# Side-chain requirements of a nanobody against a LuxR-type regulator

A protein surface that mixes aliphatic side chains with charged groups and exposed backbone poses a double problem. A binder must cover the nonpolar parts closely, yet every polar group it takes out of water needs a new partner. The LuxR C-terminal-related transcriptional regulator from Bacillota presents such a site, formed from helices and loops.

The target sequence, which may be one domain of the protein, is: MHLTDSKEGDHLNDSKNFHQQSVLTKREREVFTILLQDKTTKEIAEELFISEKTVRNHISNVIQKLGVKGRAQAVIELVRMGELSL

The starting nanobody is: EVQLVESGGGLVQAGGSLRLFCAASGFTISTYLVAWLRQAPGKRREWVAMINALGGTFYADSVKDRFTISRDNAKNTVSLQMNSLKPEDTAIYFCAAYRPGGVPSEPGKLHWGQGTQVTVSS

This is the structural model for those sequences.
Amino acid sequence: MHLTDSKEGDHLNDSKNFHQQSVLTKREREVFTILLQDKTTKEIAEELFISEKTVRNHISNVIQKLGVKGRAQAVIELVRMGELSL
Amino acid sequence: EVQLVESGGGLVQAGGSLRLFCAASGFTISTYLVAWLRQAPGKRREWVAMINALGGTFYADSVKDRFTISRDNAKNTVSLQMNSLKPEDTAIYFCAAYRPGGVPSEPGKLHWGQGTQVTVSS
């Protein structure tokens, strides 16, 4: 069974260049966005309904993924890549 | 008590130079990541230059080799030297200072200035 071909490819959007370049998962983006709002890891965890350990793991995964030494450098790289706005 | 204040904006002819300053009071700017950003009419705010606490500098491609970010720890300021200015550099320029918390349970700090206008006429 073949569903309809997405011949609706005339759905033009300006997003055609952003999607394959993202380094952040949705959760990682949420964590870093809230981090910039002067929130503790406990407060981030409460806002996202996850554990504080999970928040720390997301931060650590981003730092490791970017190959940087800490959160300040991670913010720099994410801003340079267009993945995070100040 | 905690403030970031930009200064040095103004009107300049294309090809000219201008120096912006970002002065911190109530905190030590050298322990922060400091960024210059700009917003032109009808455009999104974009980063321009950054200096980290270790003195490393970073530039957007559009300003590389024309702009220089530097820090004066004695004056608790960060500055942006802008050379070879073009009409496309016309924007409100903001400084922002960010530092993560010293331990994971402490919040980070992000401070913003109010912006200073730079206008480059042809």

Residues are numbered sequentially along each chain, without an antibody numbering scheme. Each variant makes one swap in the best design so far and is compared with that design. All structures and binding outcomes here are computational estimates, and none has been measured.

## CDR3 beside the target loop

The swap L110Y replaces a CDR3 leucine whose backbone hydrogen-bonds to target D38. The variant ranks lower and is set aside. It has no reliably modelled pose, so its contacts are unknown. Tyrosine could offer the same backbone bond, which suggests that the difficulty lies in accommodating its ring.

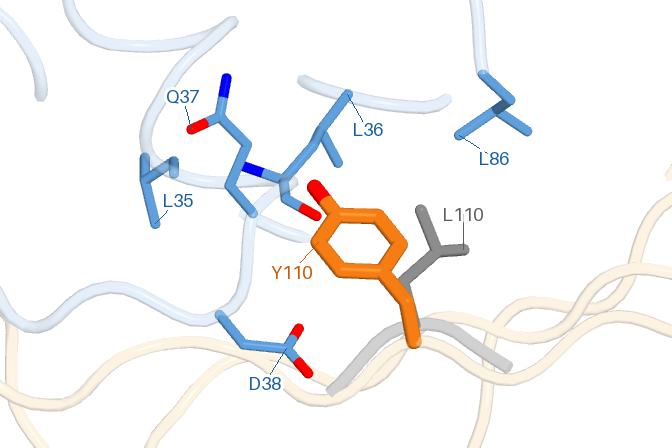
Close-up of L110Y laid onto the earlier pose, with the old side chain gray, the new one orange and target L35, L36, Q37, D38 and L86 blue. Only one of the repeated predictions is pictured each time, with dashes for its possible hydrogen bonds; the text counts only contacts that most of the models share.

Next door, K109A shortens a lysine that only grazes target D38. The predicted effect is negative, and the lysine stays. The variant cannot be placed on the target with confidence. One possibility is that the positive charge attracts the aspartate even without close contact.

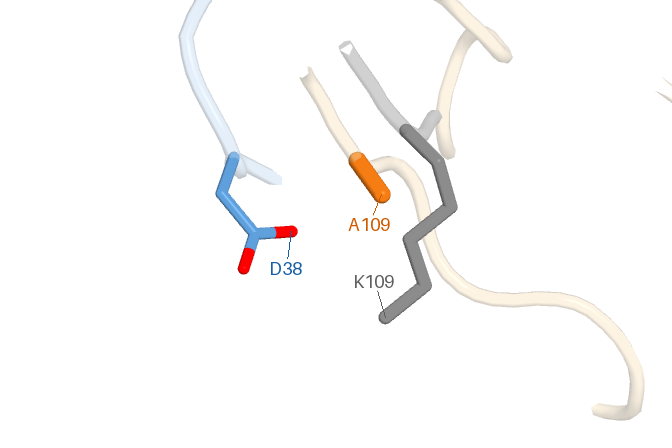
The K109A swap beside target D38.

## CDR1 and the target's C-terminal region

In CDR1, A35L enlarges an alanine that lightly touches L86, the target's terminal residue. This variant is a poorer predicted binder and is dropped. No dependable pose emerges, but this position usually faces into a nanobody's structure, where leucine may lack room.

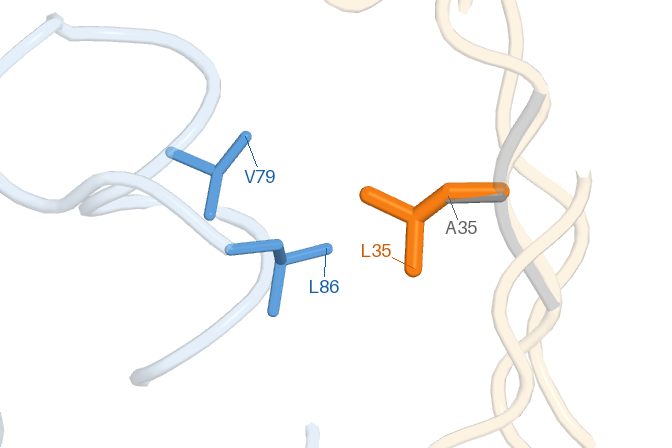
A35L overlaid on the earlier pose, with target V79 and L86.

L33R puts arginine in place of a leucine that rests against target I76. It ranks worse, so leucine is retained. The modelled arrangement is uncertain, although a long, charged side chain is plausibly a poor partner for a nonpolar isoleucine.

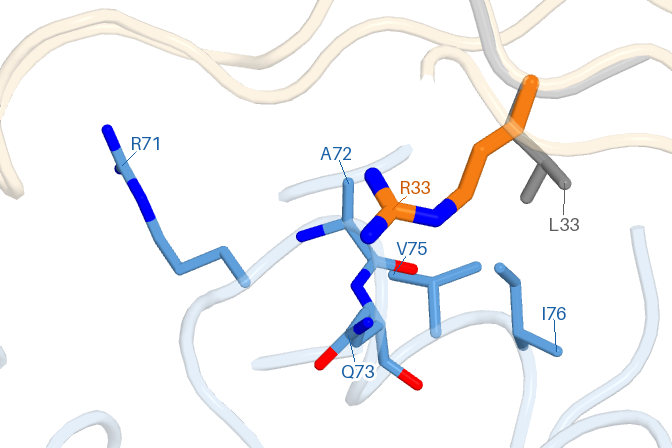
L33R laid onto the earlier pose, near target R71, A72, Q73, V75 and I76.

## Small residues facing target R71 and L86

G101A adds a methyl group to a CDR3 glycine whose backbone hydrogen-bonds to target R71. The variant ranks higher and becomes the best design so far. In this model the alanine only brushes R71, so the contacts do not explain the gain. Alanine allows fewer backbone conformations than glycine and may steady the loop.

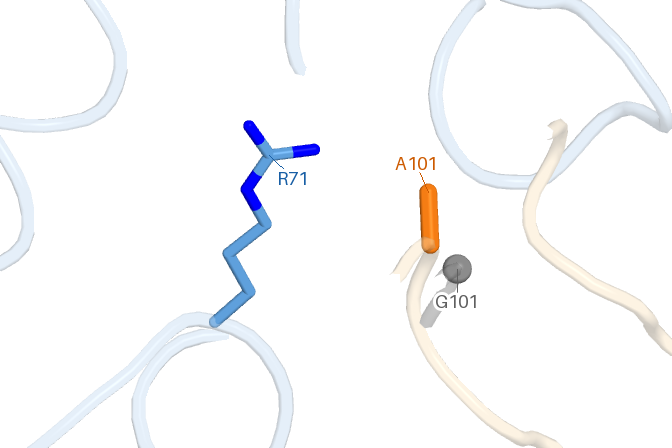
The G101A swap next to target R71.

A35V places a branched side chain at the CDR1 alanine that just reaches target L86. The predicted effect is strongly negative, and alanine remains. There is no trustworthy pose to inspect, but together with the leucine result, this suggests that even modest extra bulk fits badly here.

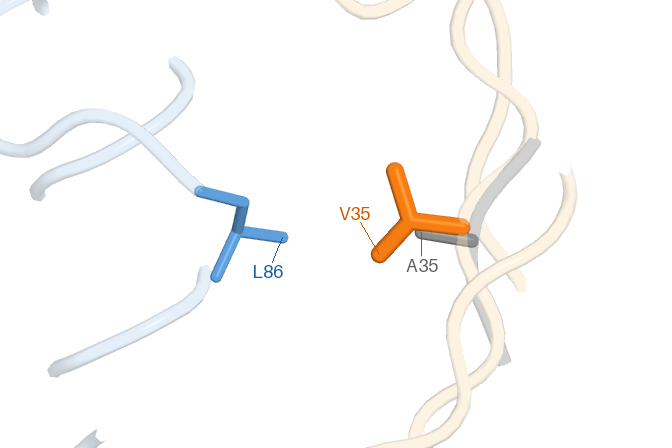
The A35V swap with target L86.

## The middle of CDR3

P104S exchanges a proline that shares a backbone-to-backbone hydrogen bond with target T41. The result is a better predicted binder, and the serine is carried forward. It makes only marginal contact with T41, but packing shifts elsewhere: binder Y98 gains target L35 and binder A101 gains target T40, while binder P107 leaves target D38. Removing the proline ring probably lets the loop settle differently.

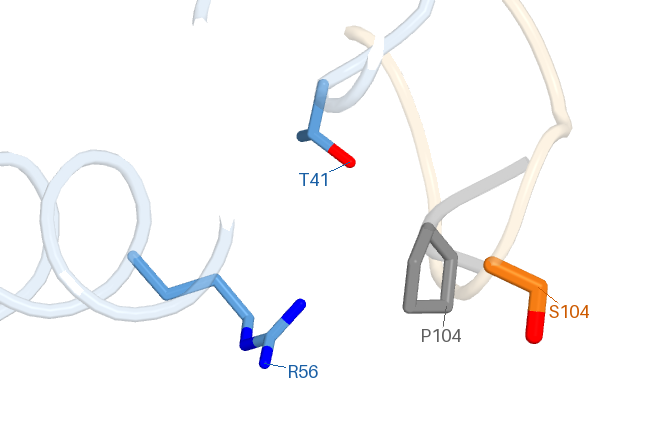
The P104S swap with target T41 and R56.

G102Y introduces an aromatic ring at a glycine that skims target T41 and R71. This variant ranks better and is adopted. The tyrosine lies against R71, and the backbones of binder V103 and S104 gain hydrogen bonds to target T41 and T40, respectively. Aromatic rings pair well with arginine's flat, cationic end, so the benefit may come from both this contact and the seating of the adjacent backbone.

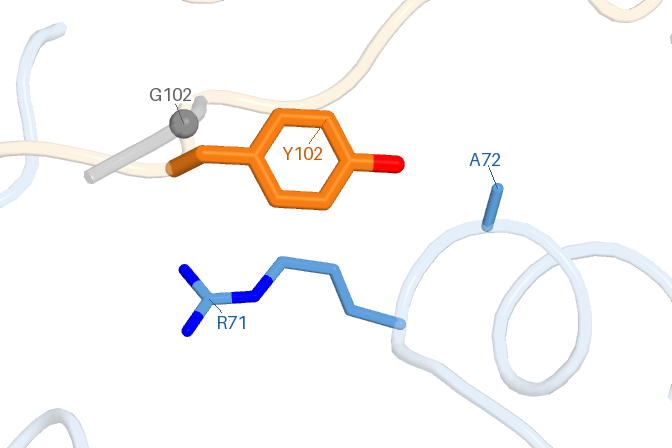
The G102Y swap beside target R71 and A72.

## CDR2 and CDR1 along the C-terminal helix and tail

In CDR2, F58M replaces a phenylalanine that covers target I76 and R80. The variant ranks far lower and is discarded. Methionine reaches the same residues, but binder M50 loses contact with R80, and binder N52 with I76. The rigid ring seems to organize this patch in a way that a flexible chain does not.

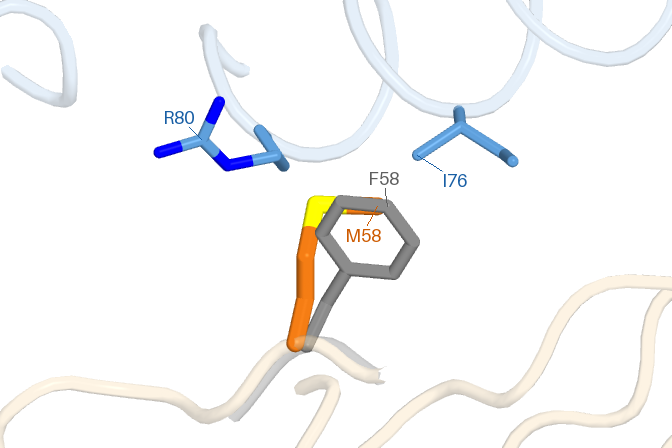
The F58M swap with target I76 and R80.

A35K brings a long, charged side chain to the CDR1 alanine bordering target L86. It gives a much poorer predicted binder and is not kept. Again the complex cannot be modelled with confidence. Since leucine, valine and lysine all rank below alanine, size is the likeliest shared cause, with charge perhaps adding a penalty.

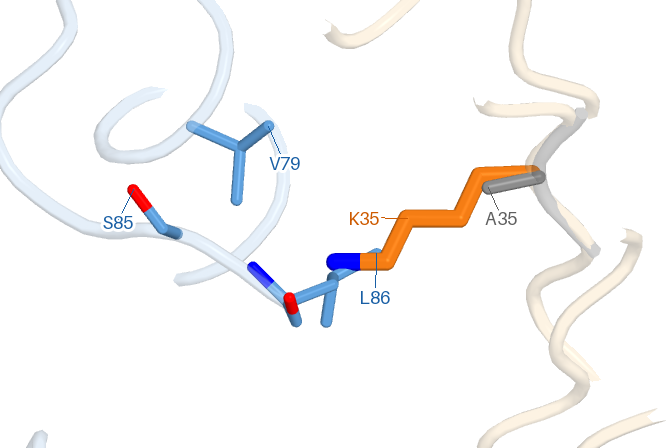
A35K overlaid on the earlier pose, with target V79, S85 and L86.

## CDR3 across the target's loop and helices

V103S substitutes a small polar residue for a valine whose backbone hydrogen-bonds to target T41. The predicted effect is positive, making this the best design so far. Serine preserves that interaction and adds a backbone-to-backbone bond with T41. Because these bonds use the binder's main chain, the advantage may come from shedding valine's branching more than from adding a hydroxyl.

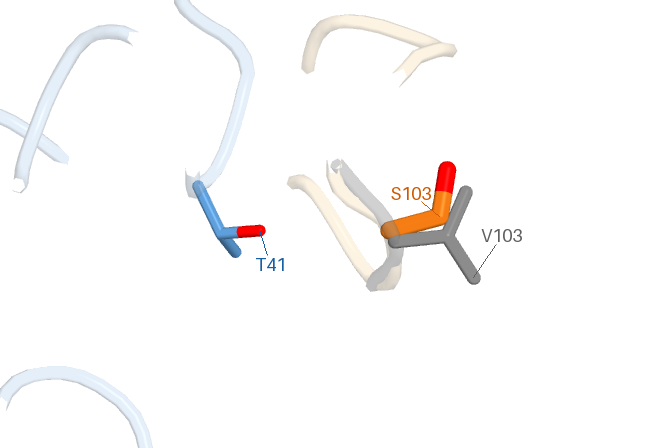
The V103S swap beside target T41.

Y98W enlarges a tyrosine that now nestles against target L35, L36 and V75 and hydrogen-bonds to the backbone of L35. The variant ranks far worse, and tyrosine stays. Tryptophan retains L36 and V75 and reaches target L86, but loses both the packing and the bond at L35. This spot appears to favor a ring with a well-placed hydroxyl over a larger aromatic surface.

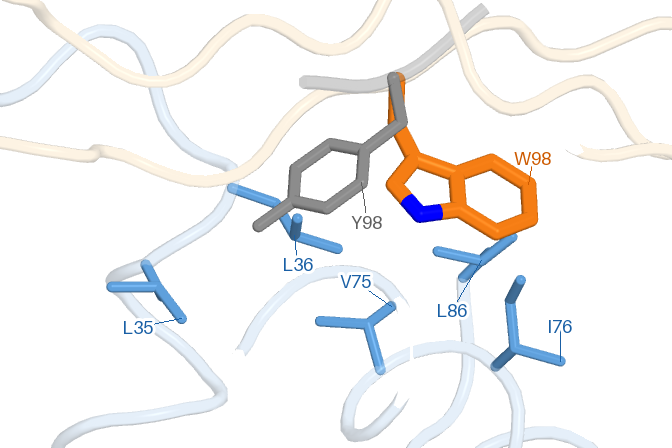
The Y98W swap among target L35, L36, V75, I76 and L86.

Y102L trades the ring lying on target R71 for an aliphatic side chain. The predicted effect is large and negative, so the swap is rejected. Leucine scarcely meets R71, and framework R45 loses its hydrogen bond to the backbone of target L86. Hydrophobicity alone seems insufficient here, and the distant loss may reflect a shift of the whole nanobody.

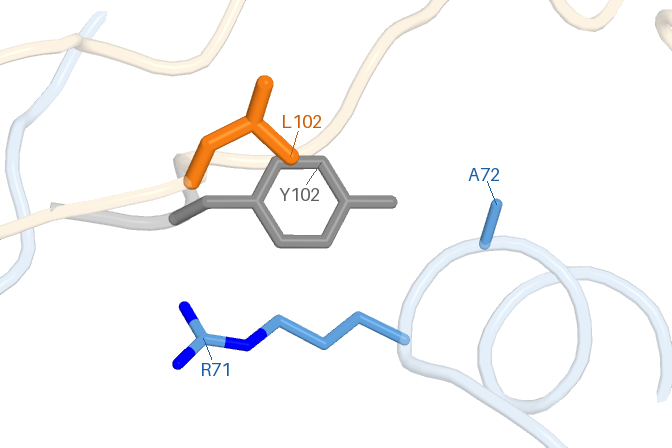
The Y102L swap with target R71 and A72.

Y102F removes only the hydroxyl from the same tyrosine against target R71. This variant ranks lower and is also left behind. Phenylalanine still rests on R71, so the contacts do not account for the drop. Its smaller penalty relative to leucine suggests that the ring matters, while the hydroxyl may contribute polarity or strengthen the attraction to arginine.

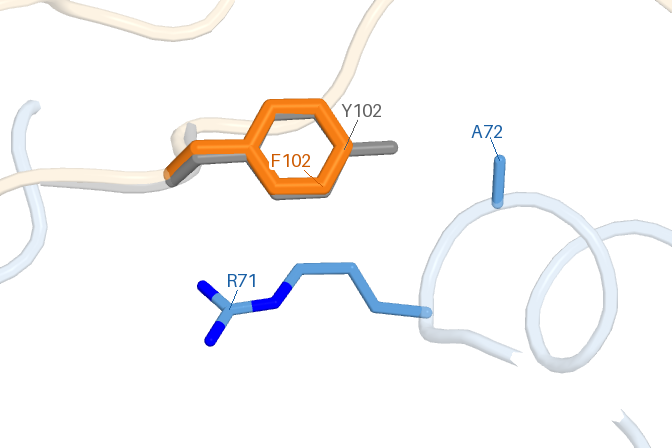
The Y102F swap with target R71 and A72.

A101D adds a carboxylate to an alanine that by now sits against target T40 and hydrogen-bonds through its backbone to target R71. The variant is a far poorer predicted binder, and alanine is kept. No reliable pose is obtained. Although target K39 and R71 offer positive charge nearby, crowding or the cost of stripping water from aspartate may outweigh that attraction.

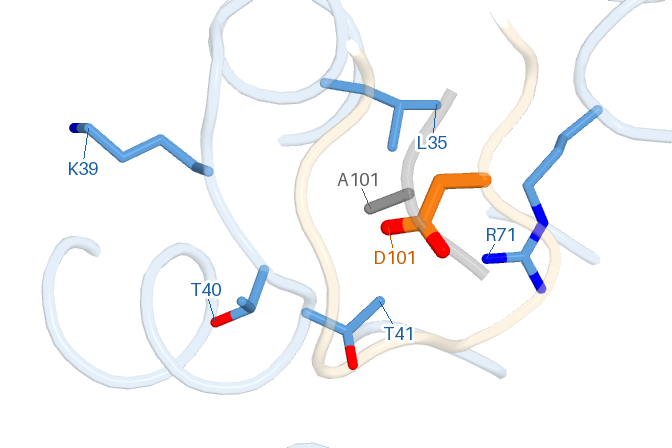
A101D laid onto the earlier pose, among target L35, K39, T40, T41 and R71.

G108S gives a side chain to a glycine whose backbone hydrogen-bonds to that of target K39. It ranks about the same, and the design keeps glycine. Serine maintains the K39 bond and adds another to the backbone of target L35. Binder P107 regains target D38, but binder L110 loses its bond to that residue, so gains and losses plausibly cancel.

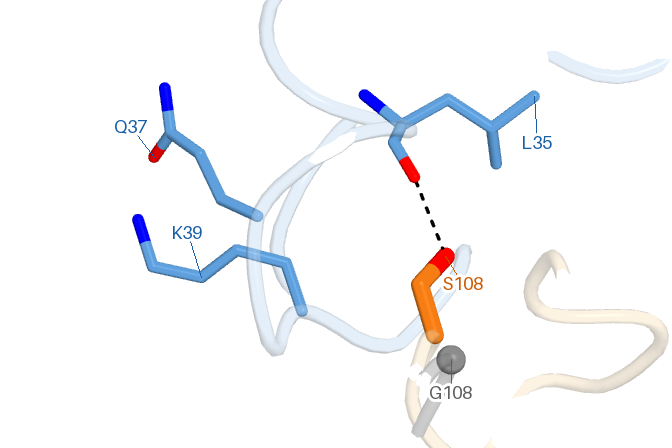
The G108S swap with target L35, Q37 and K39.

P100L replaces a proline seated against target L35, R71 and A72. The variant ranks much lower and is not adopted. Leucine keeps these contacts and adds target V75, but binder Y98 gives up its packing and bond at L35 while gaining contact with target L86. Binder R45 also loses its bond to L86. The larger residue probably displaces the tyrosine from its preferred position.

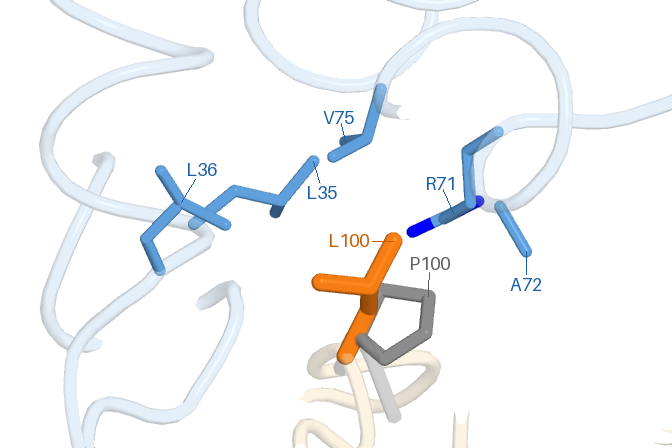
The P100L swap among target L35, L36, R71, A72 and V75.

P100A instead shrinks the proline that meets target L35, R71 and A72. This variant ranks far worse, leaving proline in place. Alanine holds only the R71 contact. With both a larger and a smaller residue disfavored, proline appears to supply a suitable volume, and perhaps a useful backbone constraint.

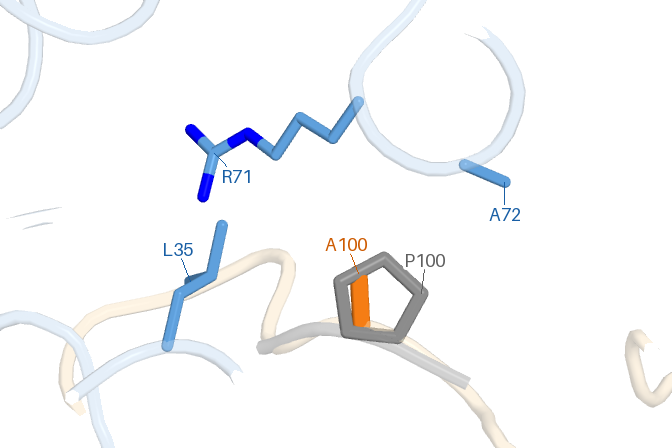
The P100A swap with target L35, R71 and A72.

## The interface as a whole

The best design overall is G101A+G102Y+V103S+P104S, a far better predicted binder than the starting nanobody, with a confidently modelled interface.

Its sequence is: EVQLVESGGGLVQAGGSLRLFCAASGFTISTYLVAWLRQAPGKRREWVAMINALGGTFYADSVKDRFTISRDNAKNTVSLQMNSLKPEDTAIYFCAAYRPAYSSSEPGKLHWGQGTQVTVSS

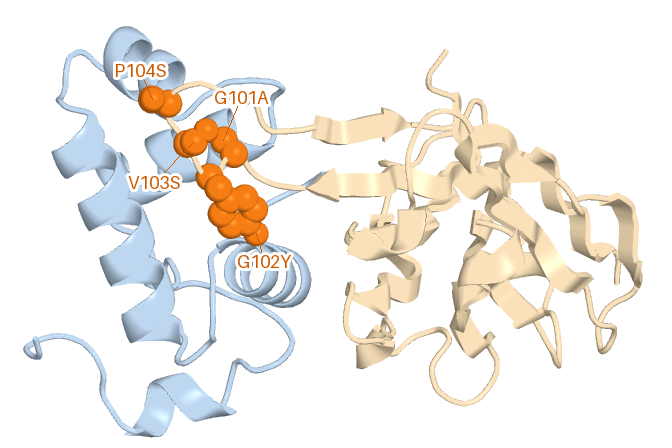
The whole final complex, with the target pale blue, the binder pale orange and side chains that differ from the start as orange spheres.

The predictions favor a CDR3 that fits the target's helices with side chains and its loop largely with backbone. Binder Y98 supplies a ring and a hydrogen bond at target L35, P100 fits compactly against target L35, R71 and A72, and position 102 prefers an aromatic residue against R71, tyrosine above phenylalanine. Alanine at 101 and serines at 103 and 104 suit a loop whose main chain, together with that of G108 and L110, hydrogen-bonds along target D38 to T41.

Outside CDR3, the favored design covers target I76, V79 and R80 with nonpolar L33, W47, M50 and F58, while framework R45 and W112 hold target L86. The predictions favor keeping binder K109 and L110, and avoiding bulk at 35, arginine at 33, aspartate at 101 and aliphatic replacements for the rings at 58 and 102. They also disfavor the larger residues tried at 98 and 100, which reach new target surface at the expense of the hydrogen bond to target L35.